# Side-chain swaps in a minibinder against a YCII-related protein

The target is a YCII-related domain-containing protein from Actinomycetes.

Target sequence: MPRYLVELQYTVDRAGRQPLHPAHADNLHRLAEEGVLLLAGPLTGENAGILLYEADDREHLQRLLDEEPYVEGGIVARTRVREWAPGKGSWITGSSRPARSVGA

Starting binder: MEEELSDEEKERQLIRAFRIAYRIMLRRFGKYSDESLAKVASYYSKEEVEEYYELLEKHKGHFSKKEYPEILDFFEALLKFFR

The predicted pose of the binder on its target:
Amino acid sequence: MPRYLVELQYTVDRAGRQPLHPAHADNLHRLAEEGVLLLAGPLTGENAGILLYEADDREHLQRLLDEEPYVEGGIVARTRVREWAPGKGSWITGSSRPARSVGA
Amino acid sequence: MEEELSDEEKERQLIRAFRIAYRIMLRRFGKYSDESLAKVASYYSKEEVEEYYELLEKHKGHFSKKEYPEILDFFEALLKFFR
């Protein structure tokens, strides 16, 4: 499955995001349980977040992003999406997603 | 130059955020159960919810007659988890 590195740049600071935070946190937790969200966190020293998705394709990713509460709430100034093929790293193993179909 | 965000501007931003957020939170949490509301309340402090409630009352005129009672009911439900 393709993996996407996504950056969300916010229009408001943390206090301004707080009204949406419960919905945002719930969405990330649900996607992590589904194995669709591999990593997420704020960029240190920036008003932005980085997310690593594993989605069926770019169209599936776009639906996930459109439903993201910060995006839906209109506080994301820019969304940058880059497809990524990570080949190495300790975080590549131990995924919660079972191997159903092996890509070579 | 003015400070980028006066206290009035900060309040307006929060109120706009709540107009948007209540629809999202009602869709995700407010129709489901008291358990879901308790989960939402866990992301806020009592002081935050009290402050938000006061801001909603102060800015009642920024909401339609339909949406204001709904948003107020949601925050009243949240407040009972802090007593």

All structures and binding effects here, however plausible, are computed rather than measured.

## p.Ala17Leu

Of the two, the starting binder and the p.Ala17Leu variant, the better predicted binder is the variant. In the binder's first helix, Ala17 reaches only target Pro19. Leucine keeps that contact and extends to target Leu20 and Ile75, probably burying more of this hydrophobic patch. The variant becomes the parent sequence, the best design so far and the basis for further swaps.

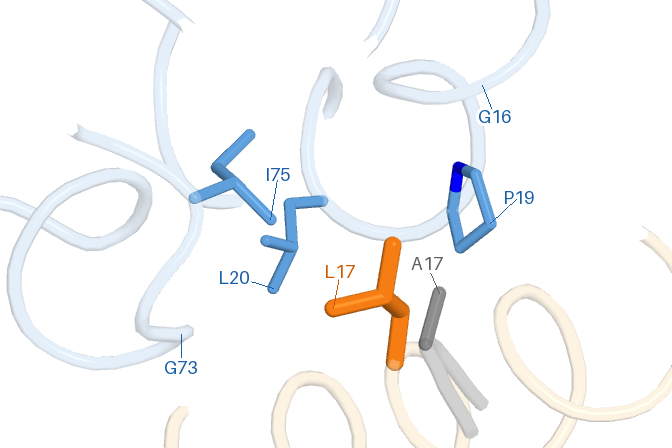
The p.Ala17Leu swap, with the old side chain gray, the new one orange, and target residues including Pro19, Leu20 and Ile75 blue. Each close-up shows one of several predicted models, with close polar atoms joined by dashes; a bond that most other predictions lack is treated as absent in the text.

## p.Leu17Trp/p.Arg28Lys

The complex bearing p.Leu17Trp/p.Arg28Lys is predicted to be far looser than with the parent sequence, and has no reliable binding pose. Tryptophan may crowd the patch that Leu17 fits. Lysine keeps the charge of Arg28, also in the first helix, but may reproduce its salt bridge to target Asp26 poorly. Either swap could be responsible, and both are dropped.

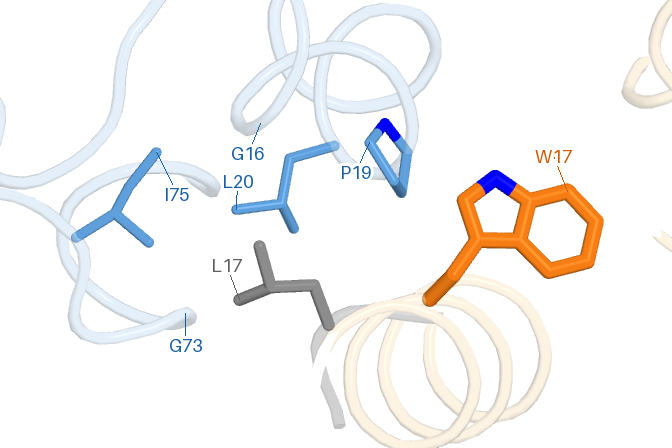
The p.Leu17Trp swap beside target Pro19, Leu20 and Ile75.

## p.Arg27Val

The p.Arg27Val variant, set against the parent sequence, is a much weaker binder in the model. Arg27, in the first helix, forms a salt bridge with target Glu72, which short, uncharged valine cannot replace. Losing that pairing plausibly explains why no dependable complex emerges. Arg27 stays.

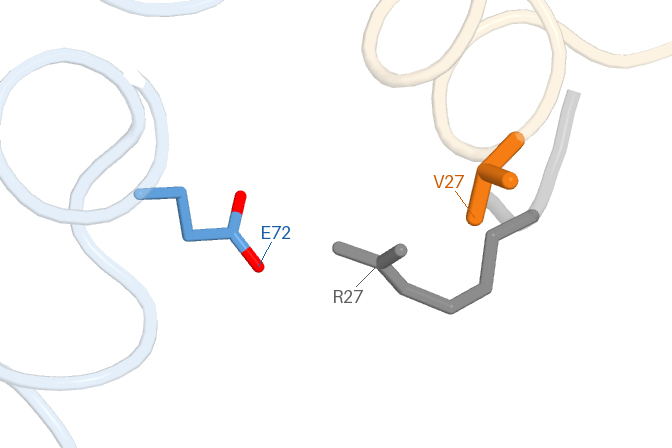
The p.Arg27Val swap beside target Glu72.

## p.Leu14Ser/p.Ala21Asn

The binder with p.Leu14Ser/p.Ala21Asn is expected to bind more avidly than the parent sequence. Both positions lie in the first helix. Leu14 rests against target Gly16 and Pro19, whereas serine only grazes Pro19. Asn21 keeps alanine's contact with target Leu20, adds Pro22 and hydrogen-bonds to the Ala23 backbone.

Elsewhere, binder Leu17 trades target Pro19 for Gly73, binder Tyr44 and Tyr52 meet Pro19, and binder Lys39 loses its salt bridge to target Asp26. The new hydrogen bond may drive the gain, but neither swap is tested alone. Both are carried forward.

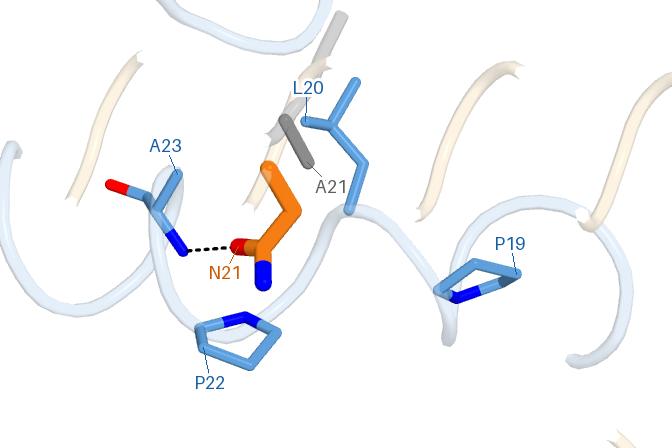
The p.Ala21Asn swap beside target Leu20, Pro22 and Ala23.

## p.Glu2Asp/p.Leu17Asn

Predicted affinity following p.Glu2Asp/p.Leu17Asn falls sharply from that of the parent sequence, leaving no credible pose. Glu2, in the binder's N-terminal loop, has no lasting target contact, while Leu17 lies against target Leu20, Gly73 and Ile75. A polar amide on that nonpolar surface is the likelier problem. Neither swap is kept.

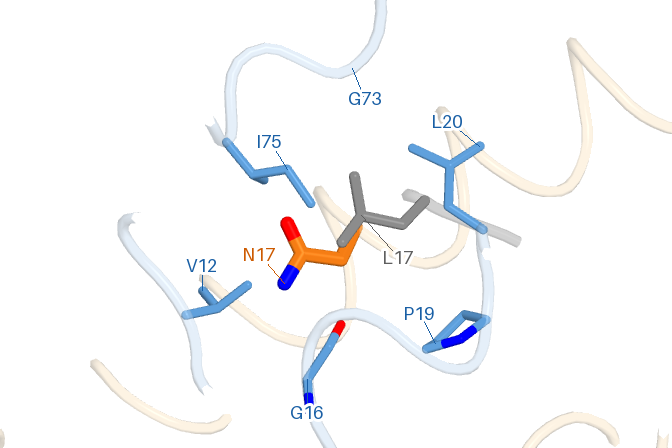
The p.Leu17Asn swap, laid onto the parent pose, near target Leu20, Gly73 and Ile75.

## p.Phe18Val/p.Arg28Tyr

Once p.Phe18Val/p.Arg28Tyr is made, the modelled interaction is badly undermined, and the binder cannot be placed with confidence. Valine may be too short to cover target Pro19 as Phe18 does from the first helix. Tyrosine removes the like-charge approach of Arg28 to target Arg30, but also its salt bridge to Asp26. The parent sequence stands.

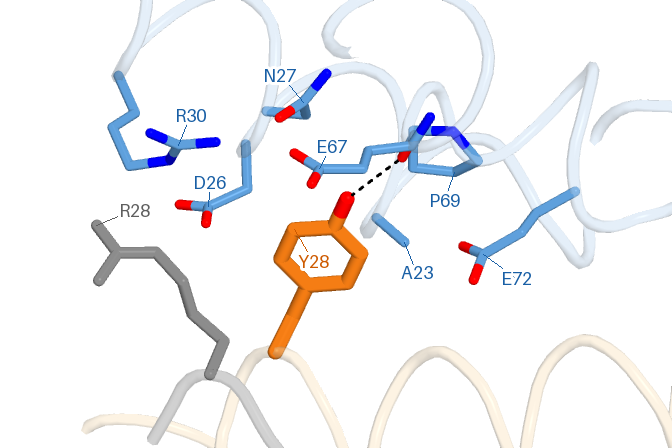
The p.Arg28Tyr swap beside target Asp26, Asn27 and Arg30.

## p.Asn21Val/p.Tyr52Asp

Between the parent sequence and the p.Asn21Val/p.Tyr52Asp variant, the better predicted binder is the parent, by far. Valine cannot make the hydrogen bond from Asn21 to the target Ala23 backbone, and aspartate puts a charge where Tyr52, in the third helix, covers target Pro19. Either loss could explain the lack of a settled pose, and the pair is discarded.

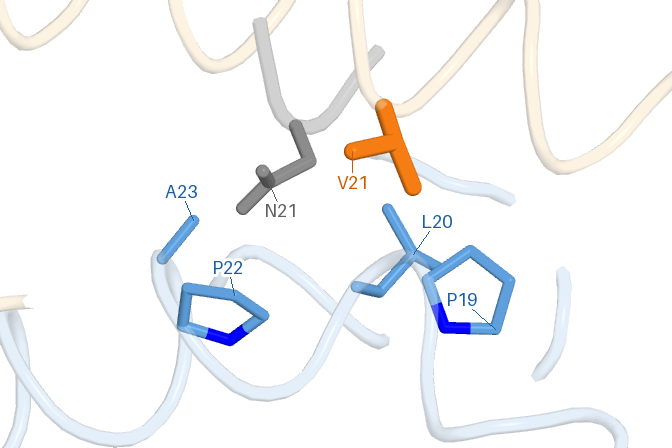
The p.Asn21Val swap beside target Leu20, Pro22 and Ala23.

## p.Leu17Asn

With p.Leu17Asn alone, the computed complex is far looser than with the parent sequence, again without a reliable pose. This swap is therefore enough to account for the earlier result with p.Glu2Asp. Asparagine is close to leucine in size, suggesting that target Leu20 and Ile75 need a nonpolar partner. Leu17 stays.

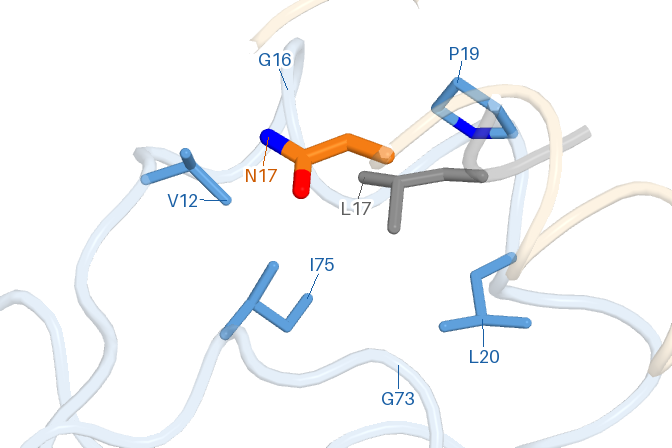
The p.Leu17Asn swap, laid onto the parent pose, near target Pro19, Leu20 and Ile75.

## p.Glu2Tyr/p.Ile20Trp

The p.Glu2Tyr/p.Ile20Trp variant, set against the parent sequence, is a stronger predicted binder. In the first helix, Trp20 keeps isoleucine's contacts with target Leu20 and Gly73 and also reaches Glu72. A broad ring may lie well over glycine, which has no side chain to obstruct it. Tyr2, like Glu2, makes no steady contact, so tryptophan is the likelier contributor, though it is not tested separately. Both enter the parent sequence.

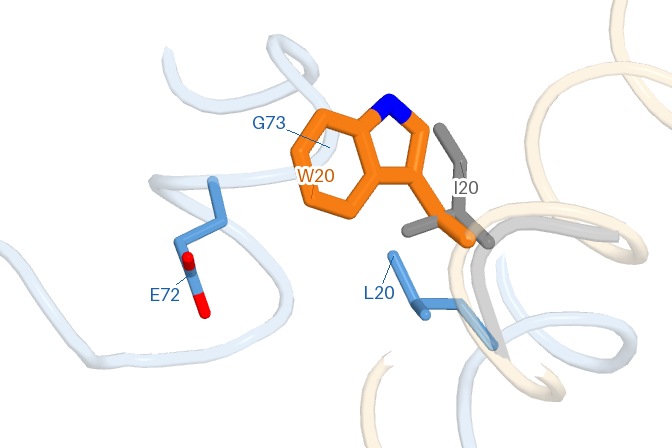
The p.Ile20Trp swap beside target Leu20, Glu72 and Gly73.

## p.Met25Glu/p.Tyr44His

The binder with p.Met25Glu/p.Tyr44His is expected to bind much less avidly than the parent sequence, and finds no convincing pose. Met25, in the first helix, touches target Ala23 and Asp26, so glutamate would bring like charges together. Histidine offers a smaller, more polar ring where Tyr44, in a binder loop, rests on target Pro22. Both could hurt, and neither is retained.

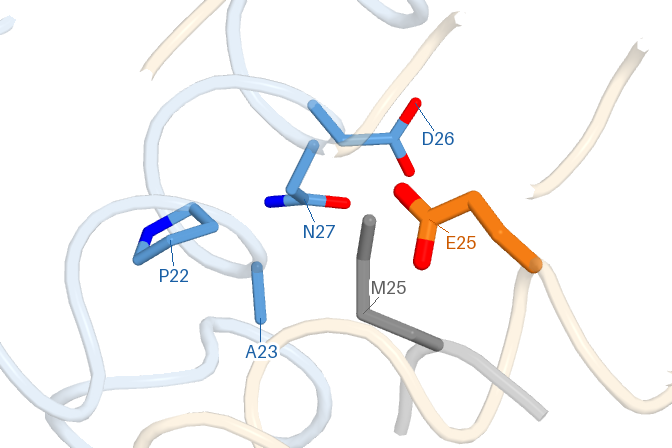
The p.Met25Glu swap, laid onto the parent pose, near target Pro22, Ala23 and Asp26.

## p.Tyr2Arg/p.Arg27Asn

Computed affinity following p.Tyr2Arg/p.Arg27Asn drops far below that of the parent sequence, with no trustworthy complex. Tyr2 has no steady contact to lose, whereas neutral asparagine forfeits the salt bridge from Arg27 to target Glu72. Together with the valine result, this suggests that position 27 needs a long, positive side chain. The parent is unchanged.

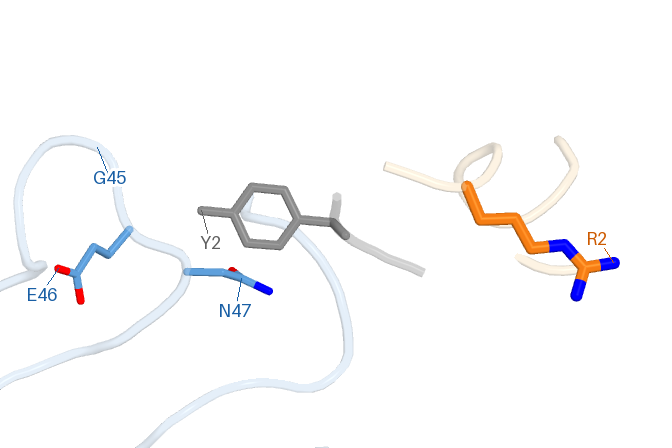
The p.Tyr2Arg swap, laid onto the parent pose, with target Gly45, Glu46 and Asn47.

## p.Leu17Ala/p.Asn21Gln

Once p.Leu17Ala/p.Asn21Gln is made, the predicted interaction is severely weakened and the pose becomes uncertain. Alanine gives up leucine's reach to target Leu20 and Ile75, while the longer glutamine may misplace the amide that bonds to target Ala23. The starting binder does dock with Ala17, so glutamine or the combination may matter more. Both swaps are dropped.

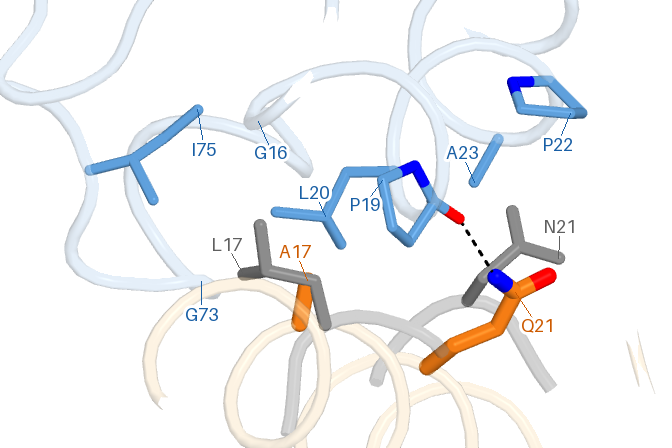
The p.Leu17Ala/p.Asn21Gln swaps beside target Pro19, Leu20, Ala23 and Ile75.

## p.Asn21Asp/p.Phe29Arg

Of the parent sequence and the p.Asn21Asp/p.Phe29Arg variant, the parent is much the better predicted binder. Aspartate has asparagine's shape but lacks its donor group, and brings a charge near target Leu20 and Pro22. Arginine replaces the first-helix Phe29 ring that lies against target Asp26. It could in principle pair with that acid, yet no reliable pose results. The effects cannot be separated, and neither swap is kept.

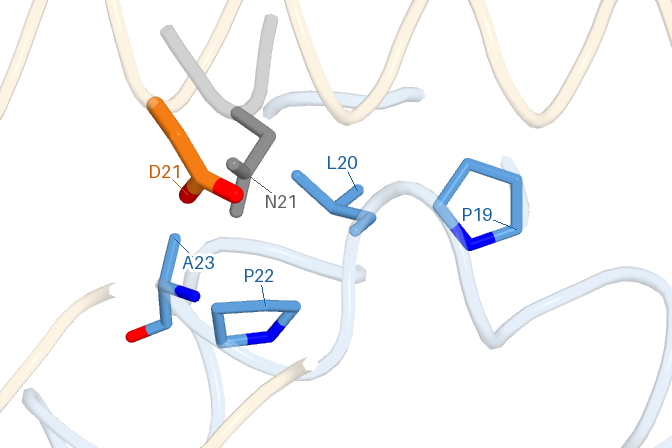
The p.Asn21Asp swap, laid onto the parent pose, near target Leu20, Pro22 and Ala23.

## p.Leu17Phe/p.Arg28Met

The complex bearing p.Leu17Phe/p.Arg28Met is modelled as far looser than with the parent sequence, with no well-defined arrangement. A rigid ring may fit target Pro19, Leu20 and Ile75 less well than leucine. Methionine can replace neither the salt bridge from Arg28 to target Asp26 nor its hydrogen bond to Asn27. The parent stays in place.

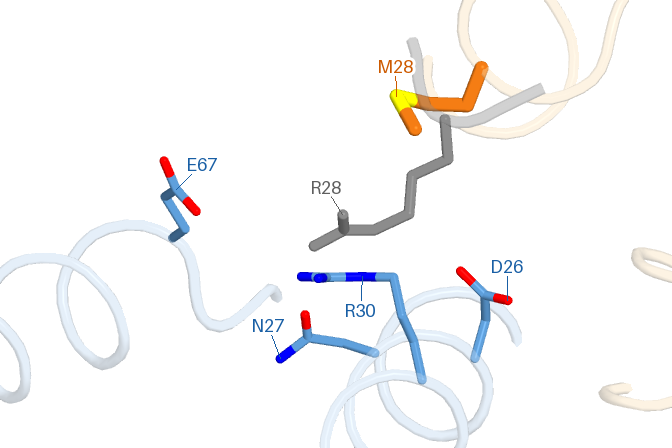
The p.Arg28Met swap, laid onto the parent pose, near target Asp26, Asn27 and Arg30.

## p.Met25Tyr/p.Arg28Leu

The p.Met25Tyr/p.Arg28Leu variant is a far weaker predicted binder than the parent sequence and lacks a credible pose. Tyrosine may be too bulky where flexible Met25 meets target Ala23 and Asp26, and leucine removes the polar contacts of Arg28. Every replacement of Arg28 fares poorly, but always alongside another swap, so its importance remains an inference. This pair is also set aside.

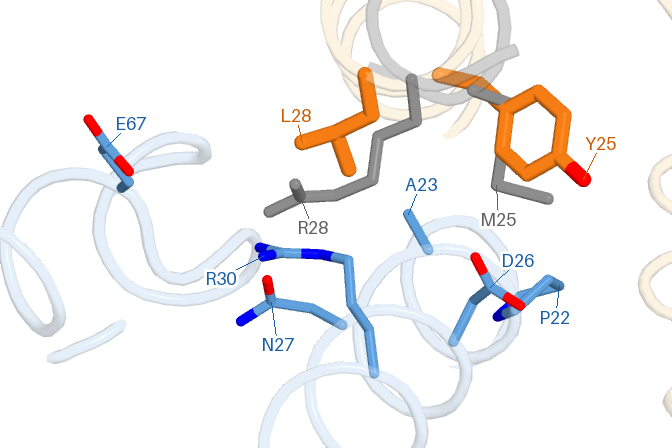
The p.Met25Tyr/p.Arg28Leu swaps beside target Ala23, Asp26, Asn27 and Arg30.

## p.Phe18Leu/p.Leu37Val

The binder with p.Phe18Leu/p.Leu37Val is expected to bind far more avidly than the parent sequence. Leu18 keeps phenylalanine's contact with target Pro19, and position 37, in the second helix, has no steady target contact before or after. Binder Met25 gains a contact with target Pro22. These small differences do not explain so large a gain, though the binder's helices may settle together differently. Both swaps are kept.

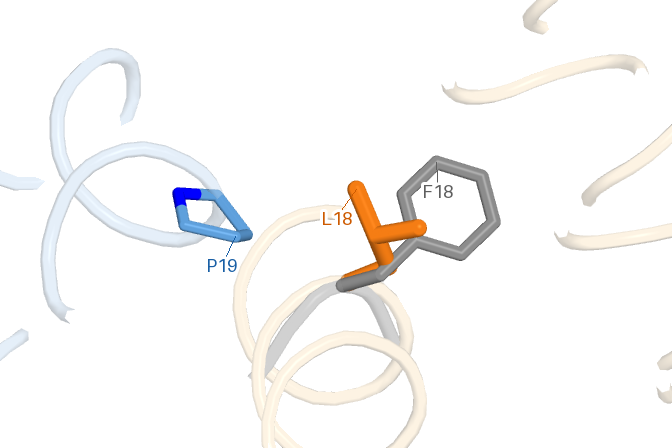
The p.Phe18Leu swap beside target Pro19.

## The resulting design

The best design overall carries p.Glu2Tyr/p.Leu14Ser/p.Ala17Leu/p.Phe18Leu/p.Ile20Trp/p.Ala21Asn/p.Leu37Val. It is predicted to bind far better than the starting binder, with a confidently modelled interface.

Final binder: MYEELSDEEKERQSIRLLRWNYRIMLRRFGKYSDESVAKVASYYSKEEVEEYYELLEKHKGHFSKKEYPEILDFFEALLKFFR

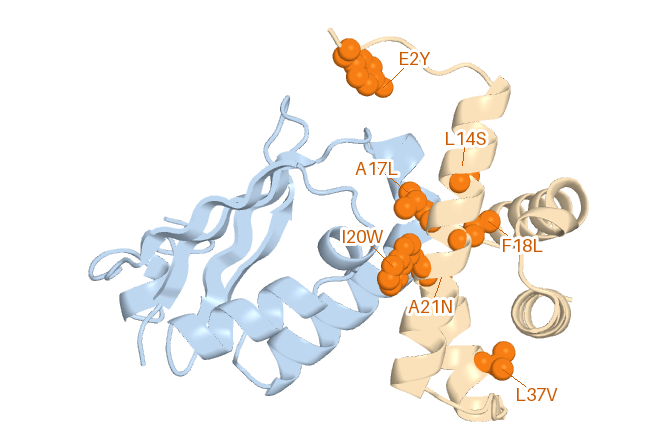
The final complex, with the target pale blue, the binder pale orange and side chains that differ from the start as orange spheres.

## What the predictions favor

The binder's first helix carries most of the interface. The predictions favor mid-sized nonpolar side chains at Leu17, against target Leu20 and Ile75, and at Leu18, against Pro19. They also favor a broad ring at Trp20, over target Glu72 and Gly73, and a compact neutral amide at Asn21, bonding to the target Ala23 backbone. Binder Ile24 and Met25 add nonpolar packing around target Ala23, while binder Tyr43, Tyr44 and Tyr52 cover target Pro22 and Pro19.

Among charged residues, binder Arg27 has the clearest support, pairing with target Glu72. Binder Arg28 is also worth keeping, although in the final model it bonds to target Asn27 without the Asp26 salt bridge and remains near Arg30.

The predictions argue most directly against a polar residue at binder position 17 and against removing the charge at 27. Paired swaps also caution, less firmly, against aromatics at 17, valine at 18, replacing Asn21 or Arg28, and acidic or bulky residues at 25.